Fitting a helical minibinder to a pseudouridine synthase

How does a small protein hold on to a surface that is both oily and charged? That was the problem posed by this site on a pseudouridine synthase from Bacillota. Tyrosine rings, prolines and exposed backbone lay among arginines and lysines, and a binder had to cover the nonpolar parts without stranding polar groups away from water.

The target sequence was: MRINKFIASCGIASRRKAEEMIQEGRVRINDSVVSDLSTKVSEIDIVKIDGKIISKVEEKYYYMLNKPIGYVSTAKDQFGRPSVVDFFDKKQRIYPVGRLDYDSRGLLLMTNDGDLTYALTHPKYHIEKIYEVIVSSTLSNSEIEKFKSGIDIGGYVTAKSRITFIGNTSYEVIIKEGKNRQIRKMFSALGKDVLDLKRVSIGKLKLMDLKEGTYRKLINEEVEYLKKICELKGE

The starting binder, 72 residues with two helices joined by a loop, was: QNYTLEELEAMNEVAKDRFYAAYREEYALLQQGYDPDSPEQQAAMAALLEALHDLEEVFGDVGQKLKELARQ

The predicted pose of the binder on its target:
Amino acid sequence: MRINKFIASCGIASRRKAEEMIQEGRVRINDSVVSDLSTKVSEIDIVKIDGKIISKVEEKYYYMLNKPIGYVSTAKDQFGRPSVVDFFDKKQRIYPVGRLDYDSRGLLLMTNDGDLTYALTHPKYHIEKIYEVIVSSTLSNSEIEKFKSGIDIGGYVTAKSRITFIGNTSYEVIIKEGKNRQIRKMFSALGKDVLDLKRVSIGKLKLMDLKEGTYRKLINEEVEYLKKICELKGE
Amino acid sequence: QNYTLEELEAMNEVAKDRFYAAYREEYALLQQGYDPDSPEQQAAMAALLEALHDLEEVFGDVGQKLKELARQ
């Protein structure tokens, strides 16, 4: 591929503008200045403009995964457990937005959009997350009030949250934060074991009837919603 | 665990910079023609996932500290 076409394919400038940059000595291939407009770029070449590496504009993908138990949200750990990234095509470079624990299930956003990933995990946006939880025994009224008002879970007092009985020993829990294993620690502080933990919603985005262990593309309205709630520019 | 807000903000800037650097590096290697299954690409994806993990840990601590200060 010719160098001017490559620069244009990266979304940096038009081919004409790229030619001007080359003629101005601003373009390097493998740290060597390029002055010849007929210069070709191979797949292994490192191209820089003004000392910064450039790359093609990436097509963005947005998925919802119904995560099963038994997958980590990081690279494979020391126990060889599979990662949530293994559900997706490696060429798309799909990674999780936030995390779900190995022993937790449910809604996990997956994308290659770095700005969305950073923004959606930032605490300033206070995005509500809804979980369905099965615990070892029912909570008393006083335990429910303590859960709602805040619990010391070992060096952190949780924010106000909502909890609703949904039958037997099951509860719907709504929180705006996501400290490591927070819901499990909150119930543990009340002497309850979490038997099942499933995230069913991130804001207005809901898991619904998506089959466990499968994923789907988000529709444009869902993507625009996510960008709006974290103050990113829409398309 | 007992960091000041200023210390947490500094840690957040470091974690943010590491995340975006890992994000760009993983993408740049793939665009330069590295095989997705190559050791280089796999290491870059692992670094990205680790940077995401660290970012989320710092975000949890920042969020906690901001809420504590708002209650005072």

Every structure and outcome here was predicted by computer, and none was checked by experiment. Each candidate was made from the best design up to that point, the current lead, and compared with it.

The first candidate changed Gly33 to Tyr in the binder's loop, and after this mutation the predicted affinity was far lower. Gly33 had made no lasting contact with the target, yet the tyrosine variant could not be placed with confidence, so the contacts offered no explanation. Glycine allows backbone angles that other residues resist, and the loop may have needed that freedom.

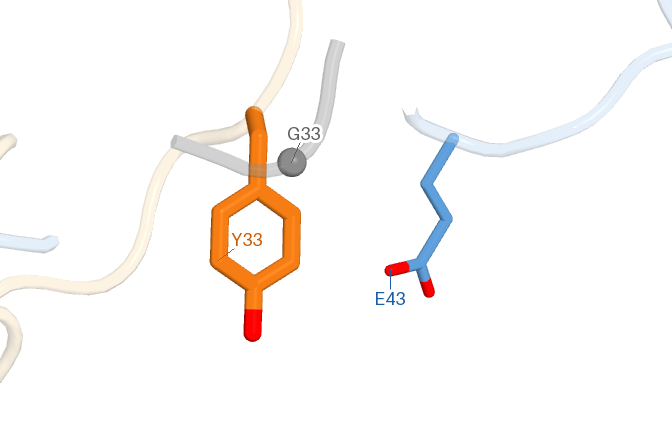
Gly33 to Tyr overlaid on the lead's pose near target Glu43, with the old side chain gray, the new one orange and target residues blue. In every panel, a dashed line is a polar contact in that particular model; the description keeps to bonds found in a majority of the models.

In our computational screen, Phe19 to Gln, in the binder's first helix, was predicted to weaken binding severely. The phenyl ring had rested against target Gly114 and Thr117, and with glutamine no reliable complex emerged. Glycine leaves room on a helix surface for a ring to lie close, and a flexible polar amide was probably a poor substitute.

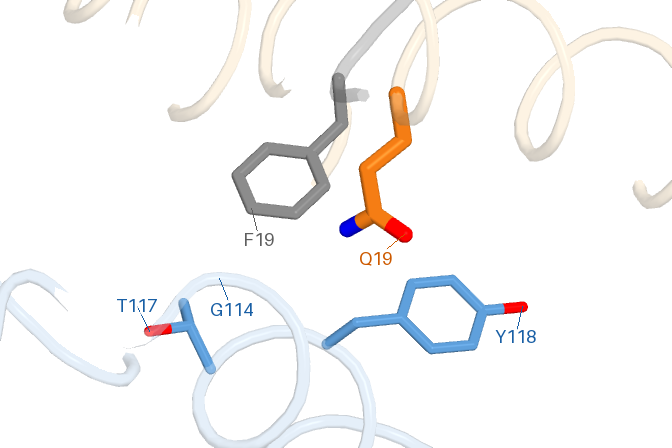
Phe19 to Gln overlaid on the lead's pose, with target Gly114, Thr117 and Tyr118.

When Val62 to Ile was made in the binder's second helix, modelled binding went up sharply. Valine had only grazed target Pro123, whereas isoleucine, one carbon larger, packed against it, plausibly filling a gap. Contacts shifted elsewhere too: binder Glu26 gained a hydrogen bond to target Tyr95, while binder Tyr23, Met45 and Leu49 each gave up a packing partner. This candidate became the current lead.

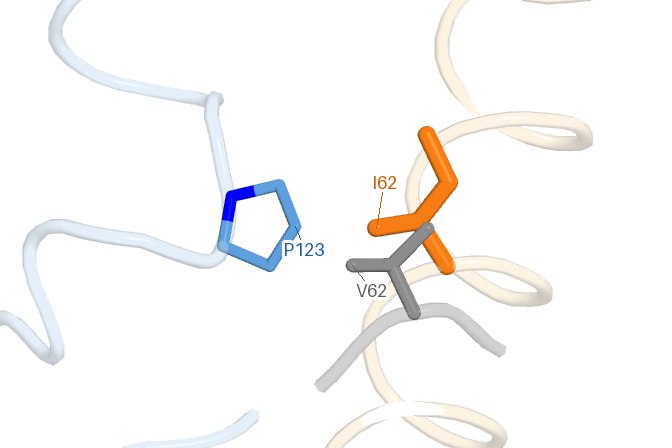
Val62 to Ile beside target Pro123.

The short version for binder Phe19 to Arg was likely much worse binding. The ring that covered target Gly114 and Thr117 was gone, and the binder had no dependable placement. Arginine has plenty of bulk, but its charge is costly to bury, which suggested that size alone was not enough here.

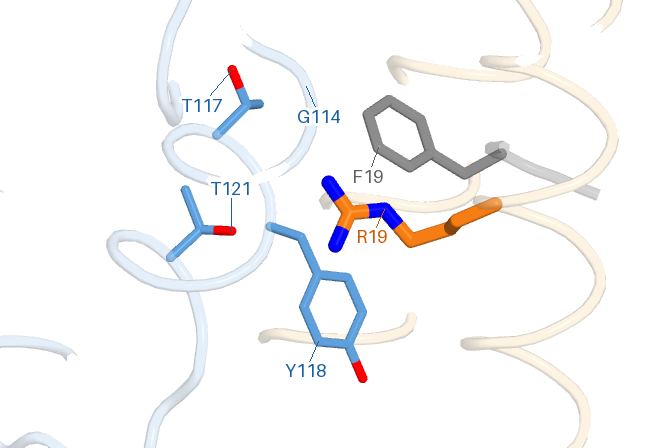
Phe19 to Arg overlaid on the lead's pose, with target Gly114, Thr117, Tyr118 and Thr121.

Under Gln64 to Tyr, in the binder's second helix, computed affinity held about steady. Both side chains leaned on Tyr156 in a target loop. The ring found no additional partner and apparently offered little that glutamine had not, so the lead kept Gln64.

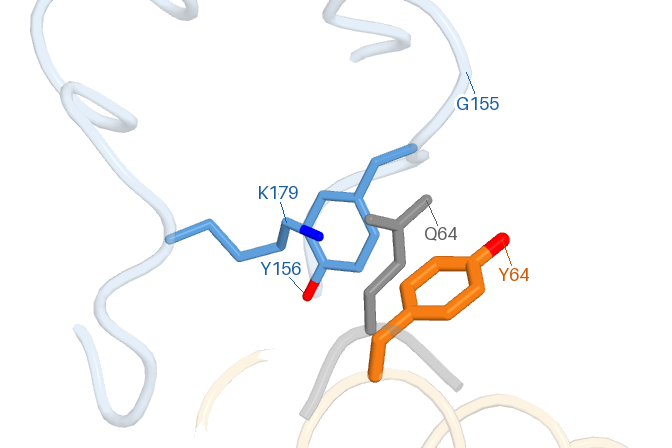
Gln64 to Tyr with target Gly155, Tyr156 and Lys179.

Gln32 to Lys, at the end of the binder's first helix, was evaluated next, and the prediction was unfavorable. Glutamine had lain against target Glu43 and Ile44, while lysine merely brushed Glu43. You might have expected those opposite charges to pair, but no salt bridge appeared, and the lost packing may explain the decline.

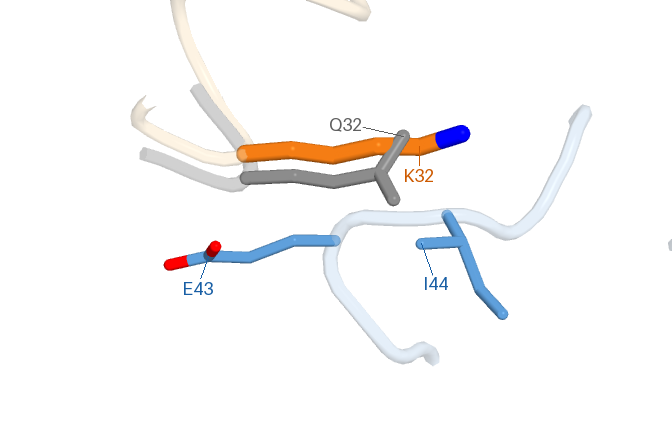
Gln32 to Lys with target Glu43 and Ile44.

After binder Phe19 to Val, the expected affinity was far lower. Valine kept no steady hold on target Gly114 or Thr117, and nearby binder Tyr23 lost its packing against target Arg93 and its hydrogen bond to the backbone of target Asn112. Valine is nonpolar but short. Together with glutamine and arginine, it suggested that this position needed both reach and a broad nonpolar face.

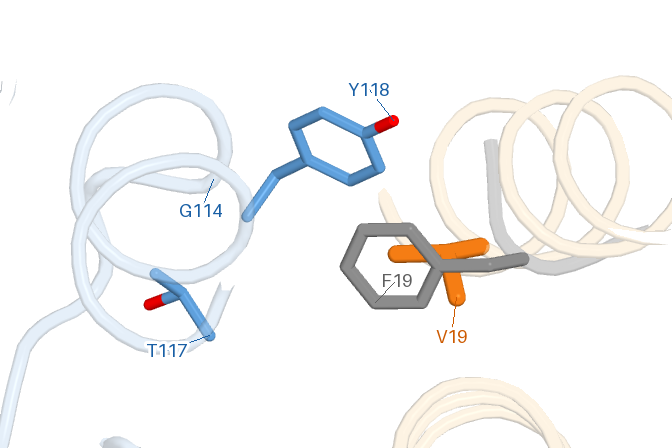
Phe19 to Val with target Gly114, Thr117 and Tyr118.

The screen predicted that Glu26 to Leu, in the binder's first helix, would greatly weaken binding. Glutamate had packed against target Arg93 and Tyr95, forming a salt bridge with the first and a hydrogen bond with the second. Leucine could supply neither polar interaction, which was probably why no convincing complex formed. Glu26 stayed.

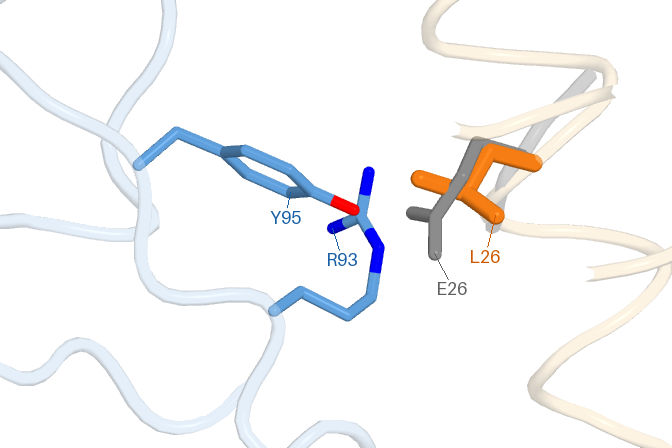
Glu26 to Leu overlaid on the lead's pose, with target Arg93 and Tyr95.

When Tyr23 to Asp was made in the same binder helix, predicted binding went up. Tyrosine had touched target Arg93, Asn112 and Gly114 and hydrogen bonded to the Asn112 backbone. Aspartate kept a backbone hydrogen bond with Arg93, added a salt bridge to it, and met target Tyr95 through packing and a hydrogen bond. Binder Phe19 and Leu52 also settled against Tyr95, although binder Glu26 and Leu49 let go of it. A small polar residue seemed to suit this corner better, and this candidate became the current lead.

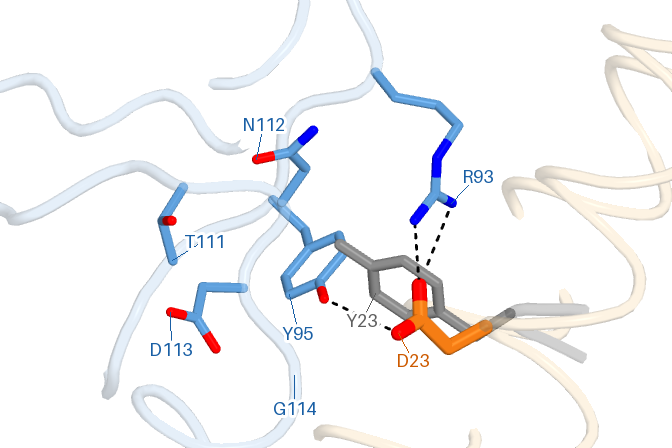
Tyr23 to Asp with target residues including Arg93, Tyr95, Asn112 and Gly114.

For Tyr20 to Phe, in the binder's first helix, the short version was likely no real change. Removing the hydroxyl removed a hydrogen bond to target Asp115, but the ring still lay against target Gly114, Asp115 and Tyr118. That bond was perhaps worth little, since water competes for such partners. The lead retained Tyr20.

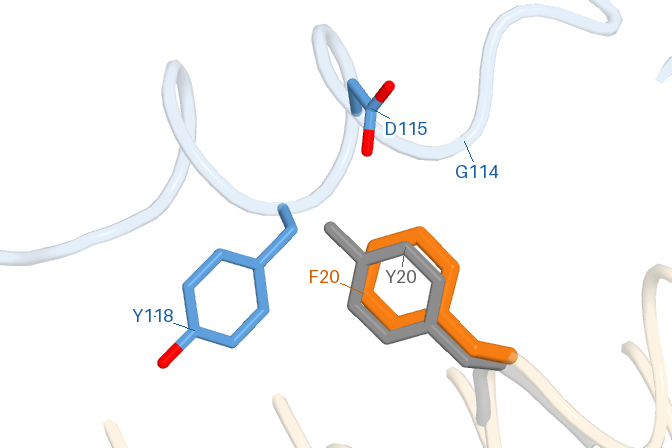
Tyr20 to Phe with target Gly114, Asp115 and Tyr118.

Under Met45 to Phe, in the binder's second helix, modelled affinity held roughly level. Methionine had scarcely reached target Ile94, while phenylalanine packed against target Val85 and Arg93, and binder Leu30 picked up target Lys91. The contacts did not explain why this added packing brought no clear benefit, and the candidate was set aside.

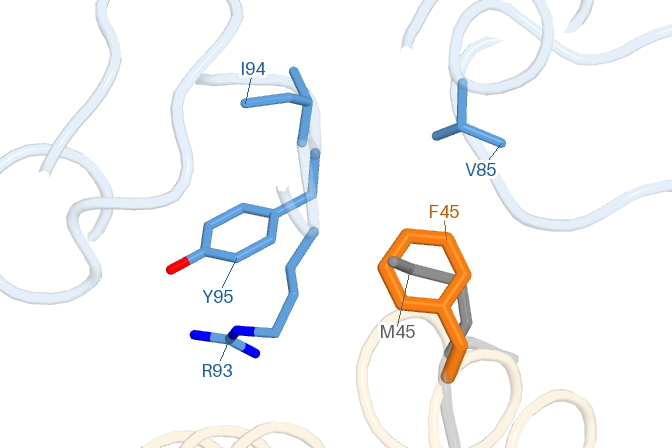
Met45 to Phe with target Val85, Arg93, Ile94 and Tyr95.

Asp23 to Met and Gln32 to Tyr in the binder's first helix were evaluated together with Arg71 to Ile in its second, and the prediction was strongly unfavorable. Met23 touched target Tyr95, Asn112 and Gly114 but gave up the salt bridge to Arg93 and the hydrogen bond to Tyr95. Ile71 lost arginine's contact with target Val157. Tyr32 kept glutamine's contact with target Ile46, added Phe6 and Asp45, and hydrogen bonded to the target backbone at Val47 and Ile54. The losses may have outweighed these gains, but no single mutation could be blamed, and none was kept.

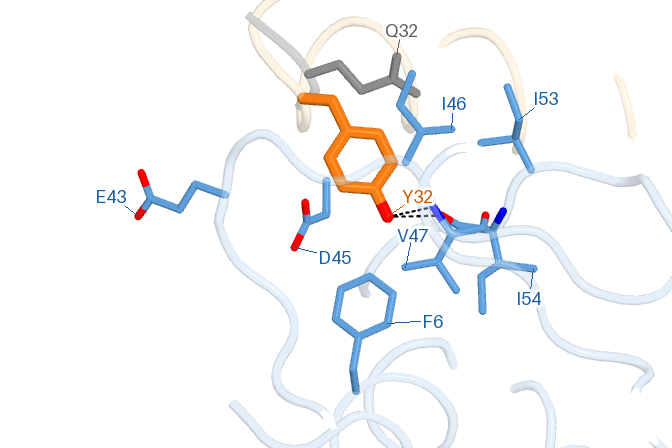
Gln32 to Tyr with target residues including Phe6, Asp45, Ile46, Val47 and Ile54.

After binder Asp23 to Asn, the computed affinity was about the same. A hydrogen bond to target Arg93 replaced the salt bridge, and the contacts with target Tyr95 survived. Since the neutral amide did about as well, aspartate's advantage over tyrosine probably owed more to compact size and polarity than to charge. Asp23 remained in the lead.

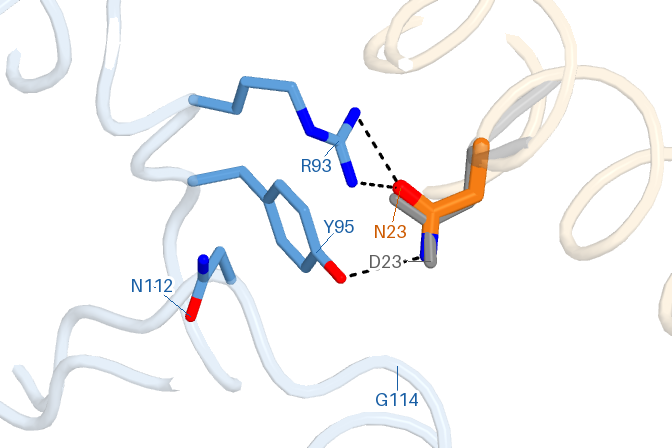
Asp23 to Asn with target Arg93, Tyr95, Asn112 and Gly114.

In our screen, the combination of Met45 to Phe, Phe59 to Leu and Lys67 to Ile, all in the binder's second helix, was predicted to strengthen binding. Phe45 again reached target Val85 and Arg93. Leu59 kept the same target neighbors as the ring it replaced: Tyr118, Thr121, His122 and Pro123. Ile67 gave up lysine's contacts with target Tyr156 and its salt bridge to Glu177, and lay against Ala159 and Glu177. Nearby, binder Arg71 gained a hydrogen bond to the backbone of target Ser149, while in the other helix Asp23 lost its bond to target Tyr95. Phe45 alone had been neutral, so the gain presumably involved at least one of the other mutations. All three passed into the current lead.

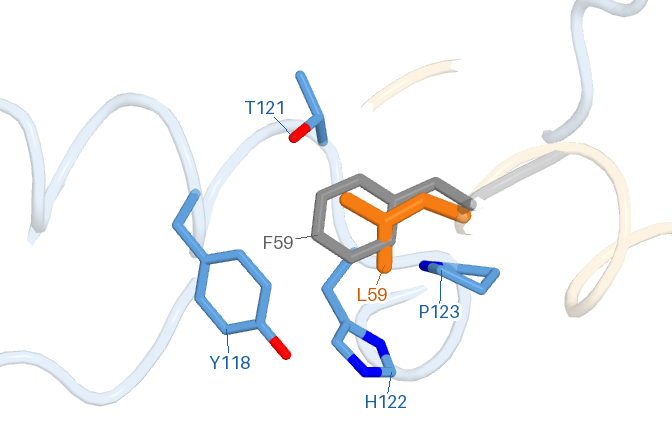
Phe59 to Leu with target Tyr118, Thr121, His122 and Pro123.

When Gly33 to Glu was made in the binder's loop, predicted binding went down steeply. There was no steady glycine contact to lose, yet the position of the variant on the target was left uncertain. An aromatic and an acidic replacement had now fared alike, which pointed toward loop shape or a lack of room, without proving either.

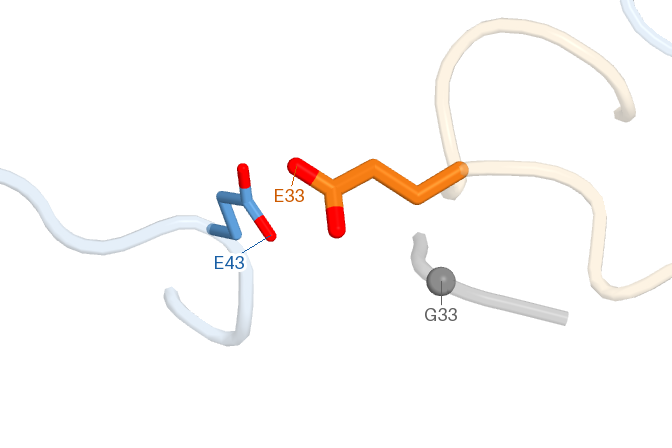
Gly33 to Glu overlaid on the lead's pose near target Glu43.

The short version for binder Glu26 to Asp was likely little change in binding. The shorter side chain no longer packed against target Arg93 but preserved the salt bridge. Set beside the leucine result, this suggested that the acidic group mattered more than its tether. The lead kept Glu26.

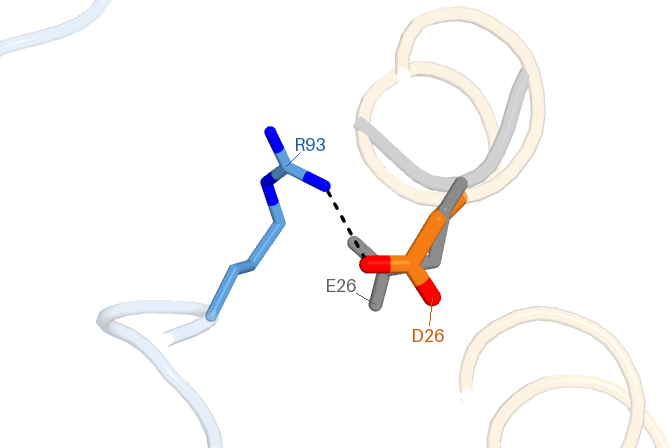
Glu26 to Asp beside target Arg93.

The best design overall thus carried Tyr23 to Asp, Met45 to Phe, Phe59 to Leu, Val62 to Ile and Lys67 to Ile. It was predicted to bind far better than the start, with a confidently modelled interface.

Its sequence was: QNYTLEELEAMNEVAKDRFYAADREEYALLQQGYDPDSPEQQAAFAALLEALHDLEEVLGDIGQKLIELARQ

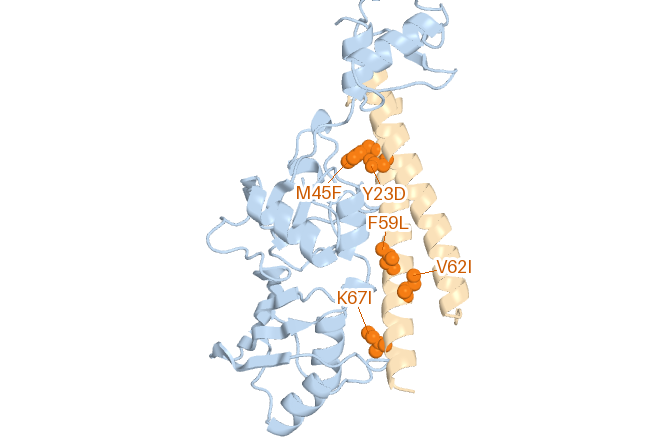
The whole final complex, with the target pale blue, the binder pale orange and the side chains that differ from the start as orange spheres.

So what did this target want from a binder? Along the first helix, the predictions favored a large nonpolar ring at position 19 over target Gly114, a small polar residue such as Asp or Asn at 23, and an acid at 26, the latter two facing target Arg93. Either Tyr or Phe served at binder position 20. Along the second helix they favored Ile at 62 against target Pro123 and, as a set, Phe45, Leu59 and Ile67. Binder Leu48 and Leu52 also covered target Tyr95, and binder Glu56 and Glu57 paired with target Arg99, although those positions were never varied.

The predictions argued against polar or short side chains at binder position 19, a nonpolar replacement for the acid at 26, lysine at 32, and replacing the loop's Gly33. They favored nonpolar groups that reached their patch and polar partners for the target's charges, and they did not reliably reward extra contacts for their own sake.